Side-chain replacements in a nanobody against a family 4 glycosyltransferase

The nanobody covered a patch of helix, loops and a little strand on its target, a glycosyltransferase family 4 protein from Pseudomonadota. This surface combined small nonpolar residues and a tryptophan with several acidic side chains. All structures and binding outcomes described here were computed, and none was measured.

Target sequence: MRAVLVGRLLKTKGVEEFVQAAGILKGRGCDIHMILVGAPDPGNPTTVTQDQIGAWVAEGLVEWAGERNDIAAVWAGAHIAVLPSYREGLPKSLLEAAACARPLIATDVPGCRALVRDGENGLLVPPRDPVALADAIERLAADGGLRRTYGAAARRDVEARLSQDRIAAVVQRLYAEVLGDPALPPAPDQA

Starting nanobody sequence: QVQLQESGGGLVQAGGSLRLSCAASGRTSSLKVMGWFRQAPGKEREFVAAVFMSVDLTYYADSVKGRFTISRDNAKNTVFLQMNSLKPEDTAVYYCAGKTTTRTPVLDQKPYYWGKGTQVTVSS

Structure prediction before any mutation:
Amino acid sequence: MRAVLVGRLLKTKGVEEFVQAAGILKGRGCDIHMILVGAPDPGNPTTVTQDQIGAWVAEGLVEWAGERNDIAAVWAGAHIAVLPSYREGLPKSLLEAAACARPLIATDVPGCRALVRDGENGLLVPPRDPVALADAIERLAADGGLRRTYGAAARRDVEARLSQDRIAAVVQRLYAEVLGDPALPPAPDQA
Amino acid sequence: QVQLQESGGGLVQAGGSLRLSCAASGRTSSLKVMGWFRQAPGKEREFVAAVFMSVDLTYYADSVKGRFTISRDNAKNTVFLQMNSLKPEDTAVYYCAGKTTTRTPVLDQKPYYWGKGTQVTVSS
Repeated sequence: MRAVLVGRLLKTKGVEEFVQAAGILKGRGCDIHMILVGAPDPGNPTTVTQDQIGAWVAEGLVEWAGERNDIAAVWAGAHIAVLPSYREGLPKSLLEAAACARPLIATDVPGCRALVRDGENGLLVPPRDPVALADAIERLAADGGLRRTYGAAARRDVEARLSQDRIAAVVQRLYAEVLGDPALPPAPDQA
Repeated sequence: QVQLQESGGGLVQAGGSLRLSCAASGRTSSLKVMGWFRQAPGKEREFVAAVFMSVDLTYYADSVKGRFTISRDNAKNTVFLQMNSLKPEDTAVYYCAGKTTTRTPVLDQKPYYWGKGTQVTVSS
């Protein structure tokens, strides 16, 4: 089971809450791979540092996959998309995950609410709440039917946006790369 | 299964330098972490350094930070430990170690495959 956060590794993206949720899930005995994809941004004062990532990875709390250009492959390997940001404009990573029919977990902030409909295509949690984040991740991890239902709804929403000609070219290109077949992209060989 | 072969150990005076090498063979594509542990006479094996094979991330024990540098050459499936400013306390058998998971602490010895070890002796 793979829960994936994609983006610049900033405190304002909720990376610390994601790692705290990983610790909570580990303490519950949950077999969930918590994965960070992206890199620190040293020019940004809210950046997570490479030393912080190193400490978390050395403890076995999270996996760090580094910065990736093969986003379709990243989402094809993920079961759950997670973006616990404190603020967002239009969150590109959630658009990408939705195009790959991945269920969404995000924080209840205006930018994330634009893409995540709580109980329909994903789950909304309060920002800065690692317990609520862990609960949402665990809930989707335990229910494959719910993941498929939410993922299908997320993808339908992106498809509707493309037909309305409102989606940036980057998302349209990702949609074309992922959807050589309209079937749901297969999860990894893990349940 | 993975086989690990160390080289580069020896005798050196305090303040000197040595470079250890570890070549991996077998199912090397499965390796996620490679690193070094050491065991002094009468002591337990202790972590020294680790490098992650697919991301630019290294981790060091506090006792060697700033003096030792771990690096990798993925084309040759080889990891190096550059040991500078050596102290008599660094005298130990140095073991190359490799594991196929990032989900355990780097200090947890159980998931590692082990080399045979190479002796490093630092004289005062």

Residues are numbered sequentially along each chain, without an antibody scheme. In the starting binder's CDR2, F52 rested on target V57, V55 on target W64 and A65, L57 on target G54, V57 and W64, and Y59 on target A58. The D56 backbone hydrogen-bonded to target Q50. In CDR3, R103 engaged target D31 and H33, P105 lay against target E59, and V106 met target A58. Each candidate carried replacements in the best binder so far, called the parent.

Summary for M53L with P111T: a large predicted setback. Neither binder residue had touched the target consistently, so the contacts did not explain why the candidate lacked a reliable pose.

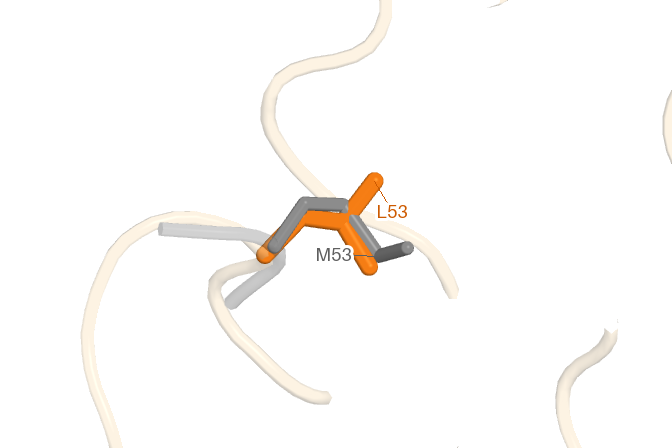
M53L is overlaid on the parent's pose, with the old side chain gray and the new one orange; target residues, blue in close-ups, are too distant to appear. These views use one predicted model apiece and draw its polar contacts as dashes; the text follows the consensus of the predictions, so the two can differ.

The binder with V55R and Y59F was a far weaker predicted hit than the parent. It could not be placed with confidence. A long, charged arginine may have suited the nonpolar contact with target W64 and A65 poorly, although the loss of the tyrosine hydroxyl near target A58 could also have mattered.

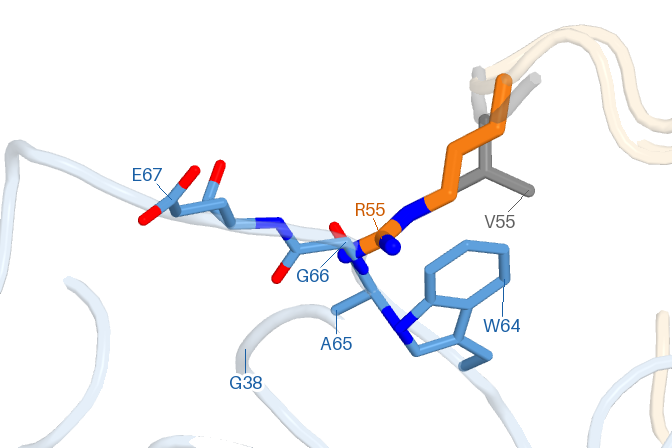
V55R is overlaid on the parent's pose beside target W64, A65 and G66.

According to the prediction, the T102K and R103I variant bound much worse than the parent. Its position on the target was uncertain. T102 had only grazed the surface, whereas R103 had formed a salt bridge with target D31 and a hydrogen bond with target H33. An isoleucine side chain can make neither, which suggested it was the costlier change.

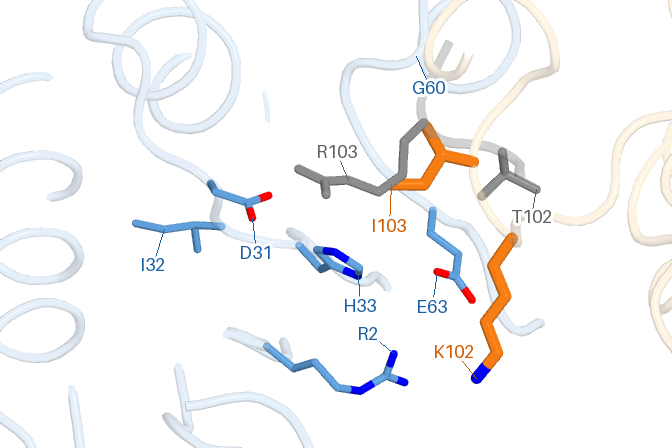
T102K and R103I are overlaid on the parent's pose near target D31, H33 and E63.

Summary for F52S with P105A: a large computed setback. No dependable complex emerged. Smaller side chains probably offered less packing against target V57 and E59, and removing proline may also have loosened CDR3.

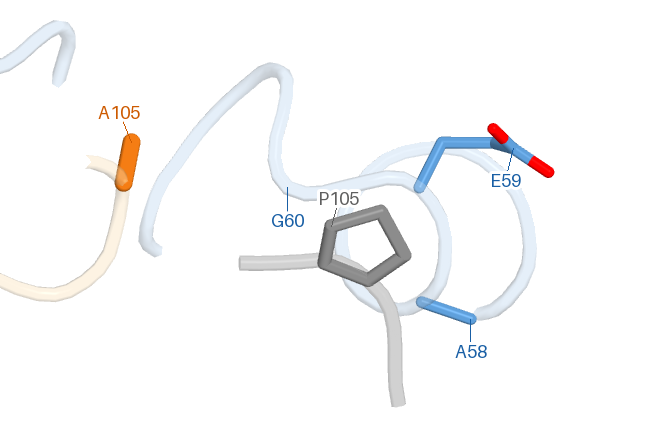
P105A is overlaid on the parent's pose beside target A58, E59 and G60.

The binder with F52M and R103L was modelled as a far weaker hit than the parent. Its pose was unresolved. Methionine put a flexible chain in place of the ring on target V57, while leucine had no charge to offer target D31, so hydrophobicity alone seemed insufficient at one or both sites.

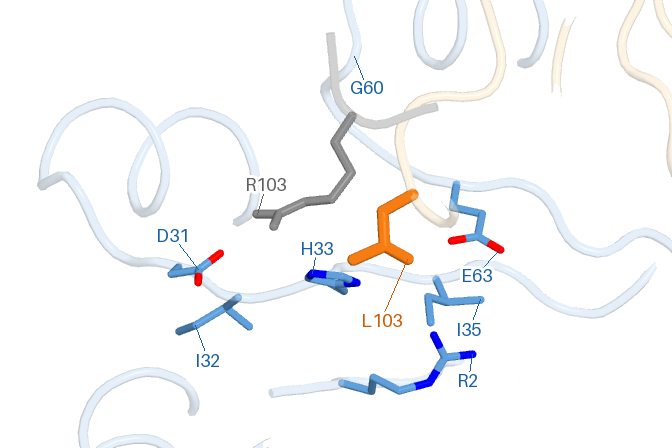
R103L is overlaid on the parent's pose near target D31, I32 and H33.

According to the prediction, the Y59F and V106I variant bound far worse than the parent. Although both replacements were conservative, no trustworthy pose remained. Both original residues had leaned on target A58, with V106 also making a backbone-to-backbone hydrogen bond to it. Such a close approach may have left little room for isoleucine's extra carbon.

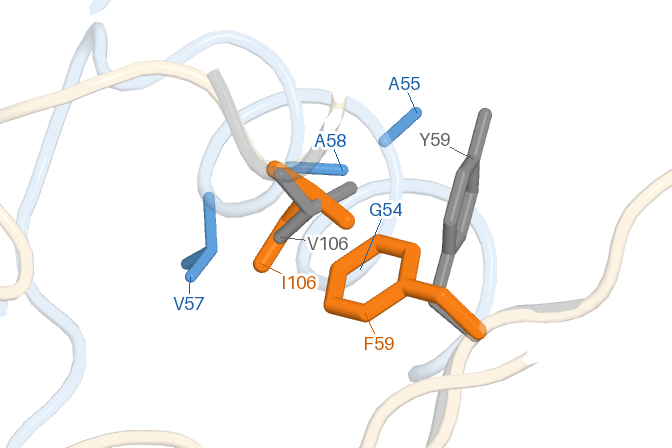
Y59F and V106I are overlaid on the parent's pose beside target G54, V57 and A58.

Summary for M53L with L107K: a large predicted improvement. This candidate became the parent. Neither position made a consistent target contact before or after, and the bond from binder D56 to target Q50 disappeared, so these contacts did not explain the gain. An indirect effect on loop shape was possible. M53L had fared badly alongside P111T, showing that the accompanying replacement mattered, but neither change here was tested alone.

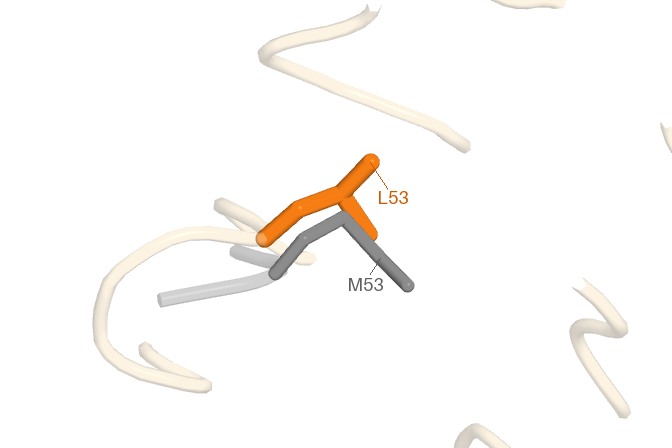
M53L is shown with no target residue near enough to be drawn.

The binder with P105E and V106I was a much weaker predicted hit than the new parent. It had no well-defined placement. Glutamate would have brought a negative charge to where proline had met target E59, inviting repulsion. Isoleucine may again have disturbed the backbone pairing with target A58.

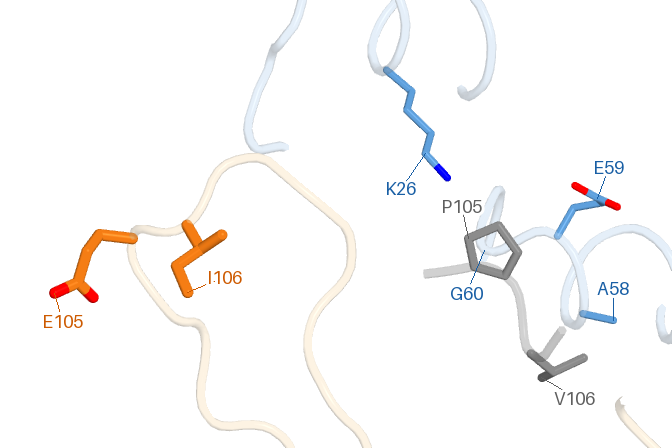
P105E and V106I are overlaid on the parent's pose near target K26, A58 and E59.

According to the prediction, the F52Y and T104V variant bound far worse than the parent. F52 had rested on target V57, and T104 had only skimmed target A58, E59 and G60. The pair added a hydroxyl at one site and removed one at the other, but without a reliable pose the cause remained unclear.

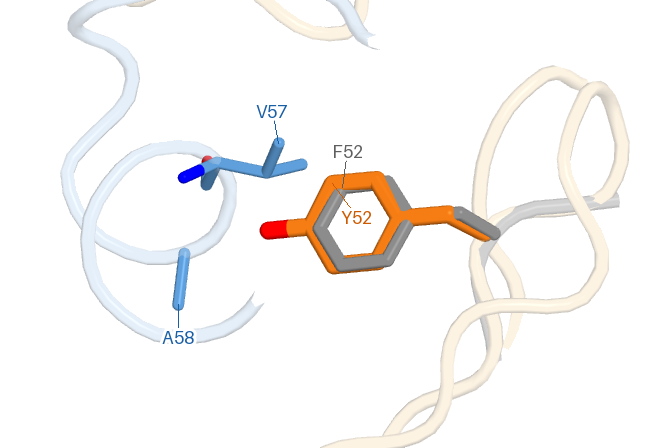
F52Y is overlaid on the parent's pose beside target V57 and A58.

Summary for F52P with L57I: a predicted setback. P52 scarcely reached target V57, and I57 lost that contact while keeping target G54 and W64. Binder V55 also left target A65. Elsewhere, binder K32 gained a salt bridge with target E63, and binder S54 and Y59 gained hydrogen bonds to the backbones of target W64 and G54, respectively. The new polar contacts apparently did not repay the lost packing.

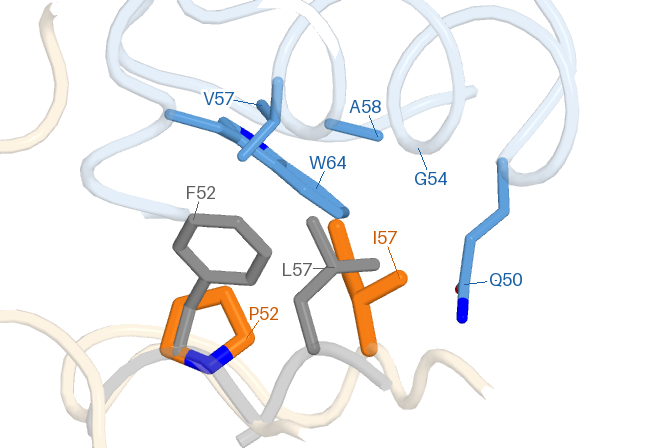
F52P and L57I are shown with target G54, V57 and W64.

The binder with Y59R and P105S was computed to be a far weaker hit than the parent. R59 kept the tyrosine's contacts with target G54 and A58 and added a salt bridge to target D51. S105 still lay against target E59, while binder V55 lost target A65. These modest changes hardly explained so large a drop, which may have reflected the loss of proline's rigidity.

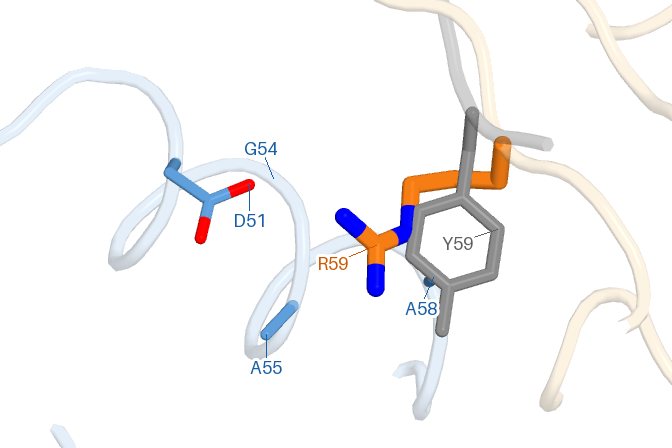
Y59R is shown with target D51, G54 and A58.

According to the prediction, the R103S and T104H variant bound much worse than the parent. No convincing pose was found. Serine was too short and lacked the charge to reproduce the arginine's bonds to target D31, H33 and the I32 backbone. Histidine also added bulk near target A58, E59 and G60, and either change could have been responsible.

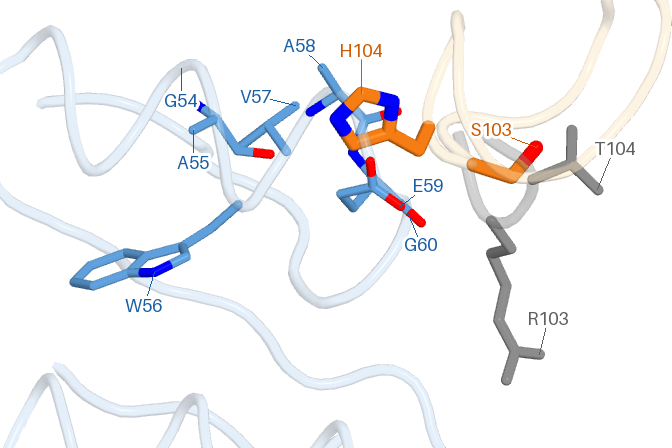
R103S and T104H are overlaid on the parent's pose with target A58, E59 and G60.

Summary for F52Y with Y59V: a predicted improvement. Both replacements were carried into the parent. Y52 kept the ring contact with target V57 and added a hydrogen bond to its backbone, while the smaller V59 only brushed target G54 and A58. The new bond plausibly outweighed the reduced packing, although valine may have helped in its own right. The earlier setback with F52Y may therefore have come from T104V, or from retaining Y59.

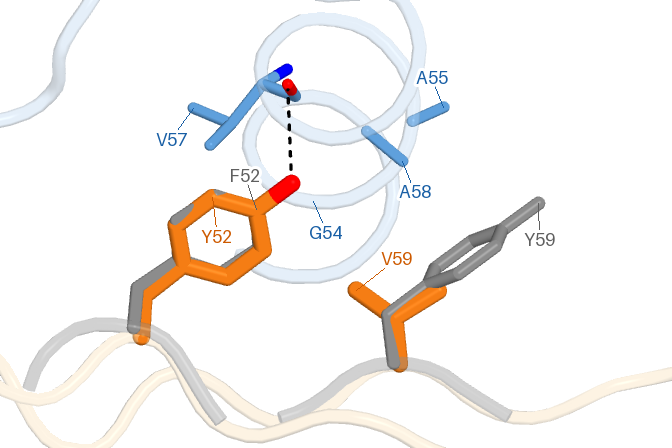
F52Y and Y59V are shown with target G54, V57 and A58.

The binder with Y52T and R103A was a far weaker predicted hit than this parent. T52 lost the hydrogen bond and most of the contact with target V57. A103 retained a bond from its own backbone to target K26, but none of the arginine's interactions with target D31 and H33. Shortening both side chains seemed to have removed two anchors at once.

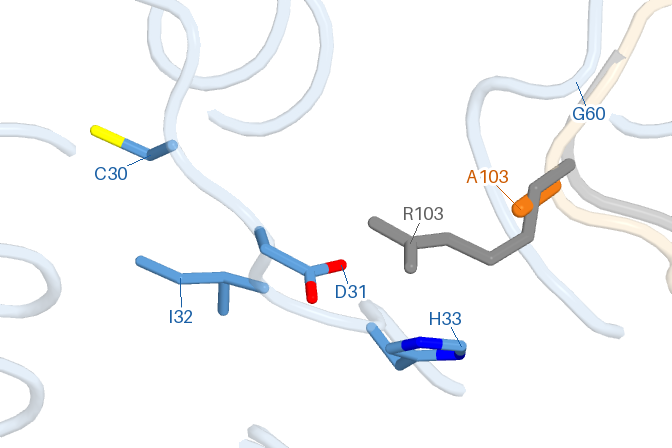
R103A is shown with target D31, I32 and H33.

According to the prediction, the Y52F and P105F variant bound far worse than the parent. Its placement was unreliable. Y52F removed the hydroxyl that had bonded to target V57, but earlier parents had docked with F52. The bulky replacement for proline beside target E59 was thus the likelier cause.

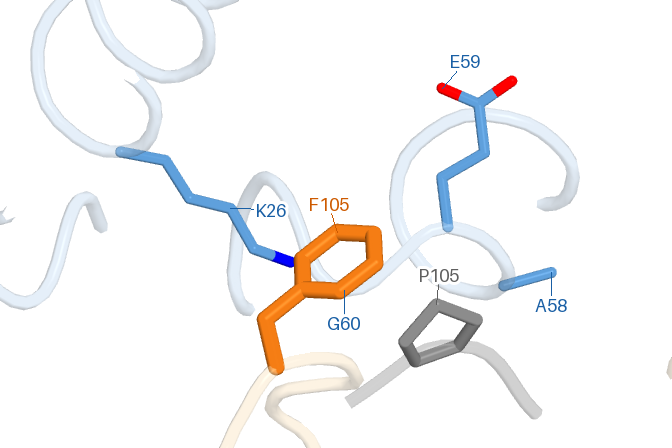
P105F is overlaid on the parent's pose near target K26, A58 and E59.

The best design overall carried F52Y, M53L, Y59V and L107K. It had a confidently modelled interface and was predicted to bind far better than the starting nanobody.

Final sequence: QVQLQESGGGLVQAGGSLRLSCAASGRTSSLKVMGWFRQAPGKEREFVAAVYLSVDLTVYADSVKGRFTISRDNAKNTVFLQMNSLKPEDTAVYYCAGKTTTRTPVKDQKPYYWGKGTQVTVSS

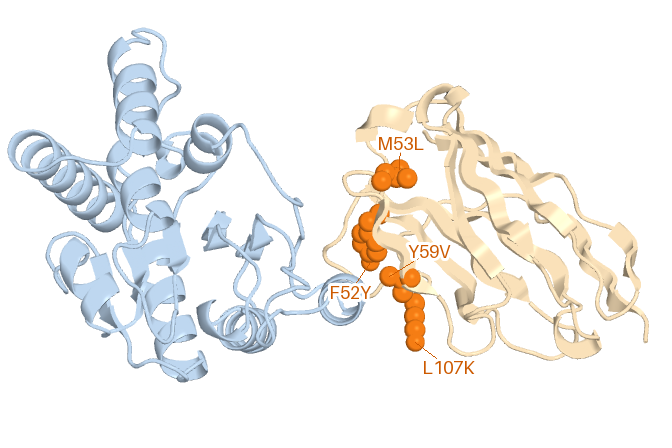
The final complex is shown with the target pale blue, the binder pale orange and the side chains that differ from the start as orange spheres.

Because replacements came in pairs, preferences at single positions remained inferences. In CDR2, the predictions favored an aromatic ring at 52, best as a tyrosine bonding to the backbone of target V57 and accompanied by V59. Nonpolar V55 and L57 covered the area around target W64. In CDR3, they favored arginine at 103 for target D31 and H33, proline at 105 against target E59, and valine at 106, with its backbone paired to target A58. Binder L53 and K107 were favored together despite making no steady contact. The predictions disfavored candidates that lost the ring at 52 or the charge at 103, put arginine at 55, altered T104, P105 or V106, or traded packing on target V57 for polar contacts elsewhere.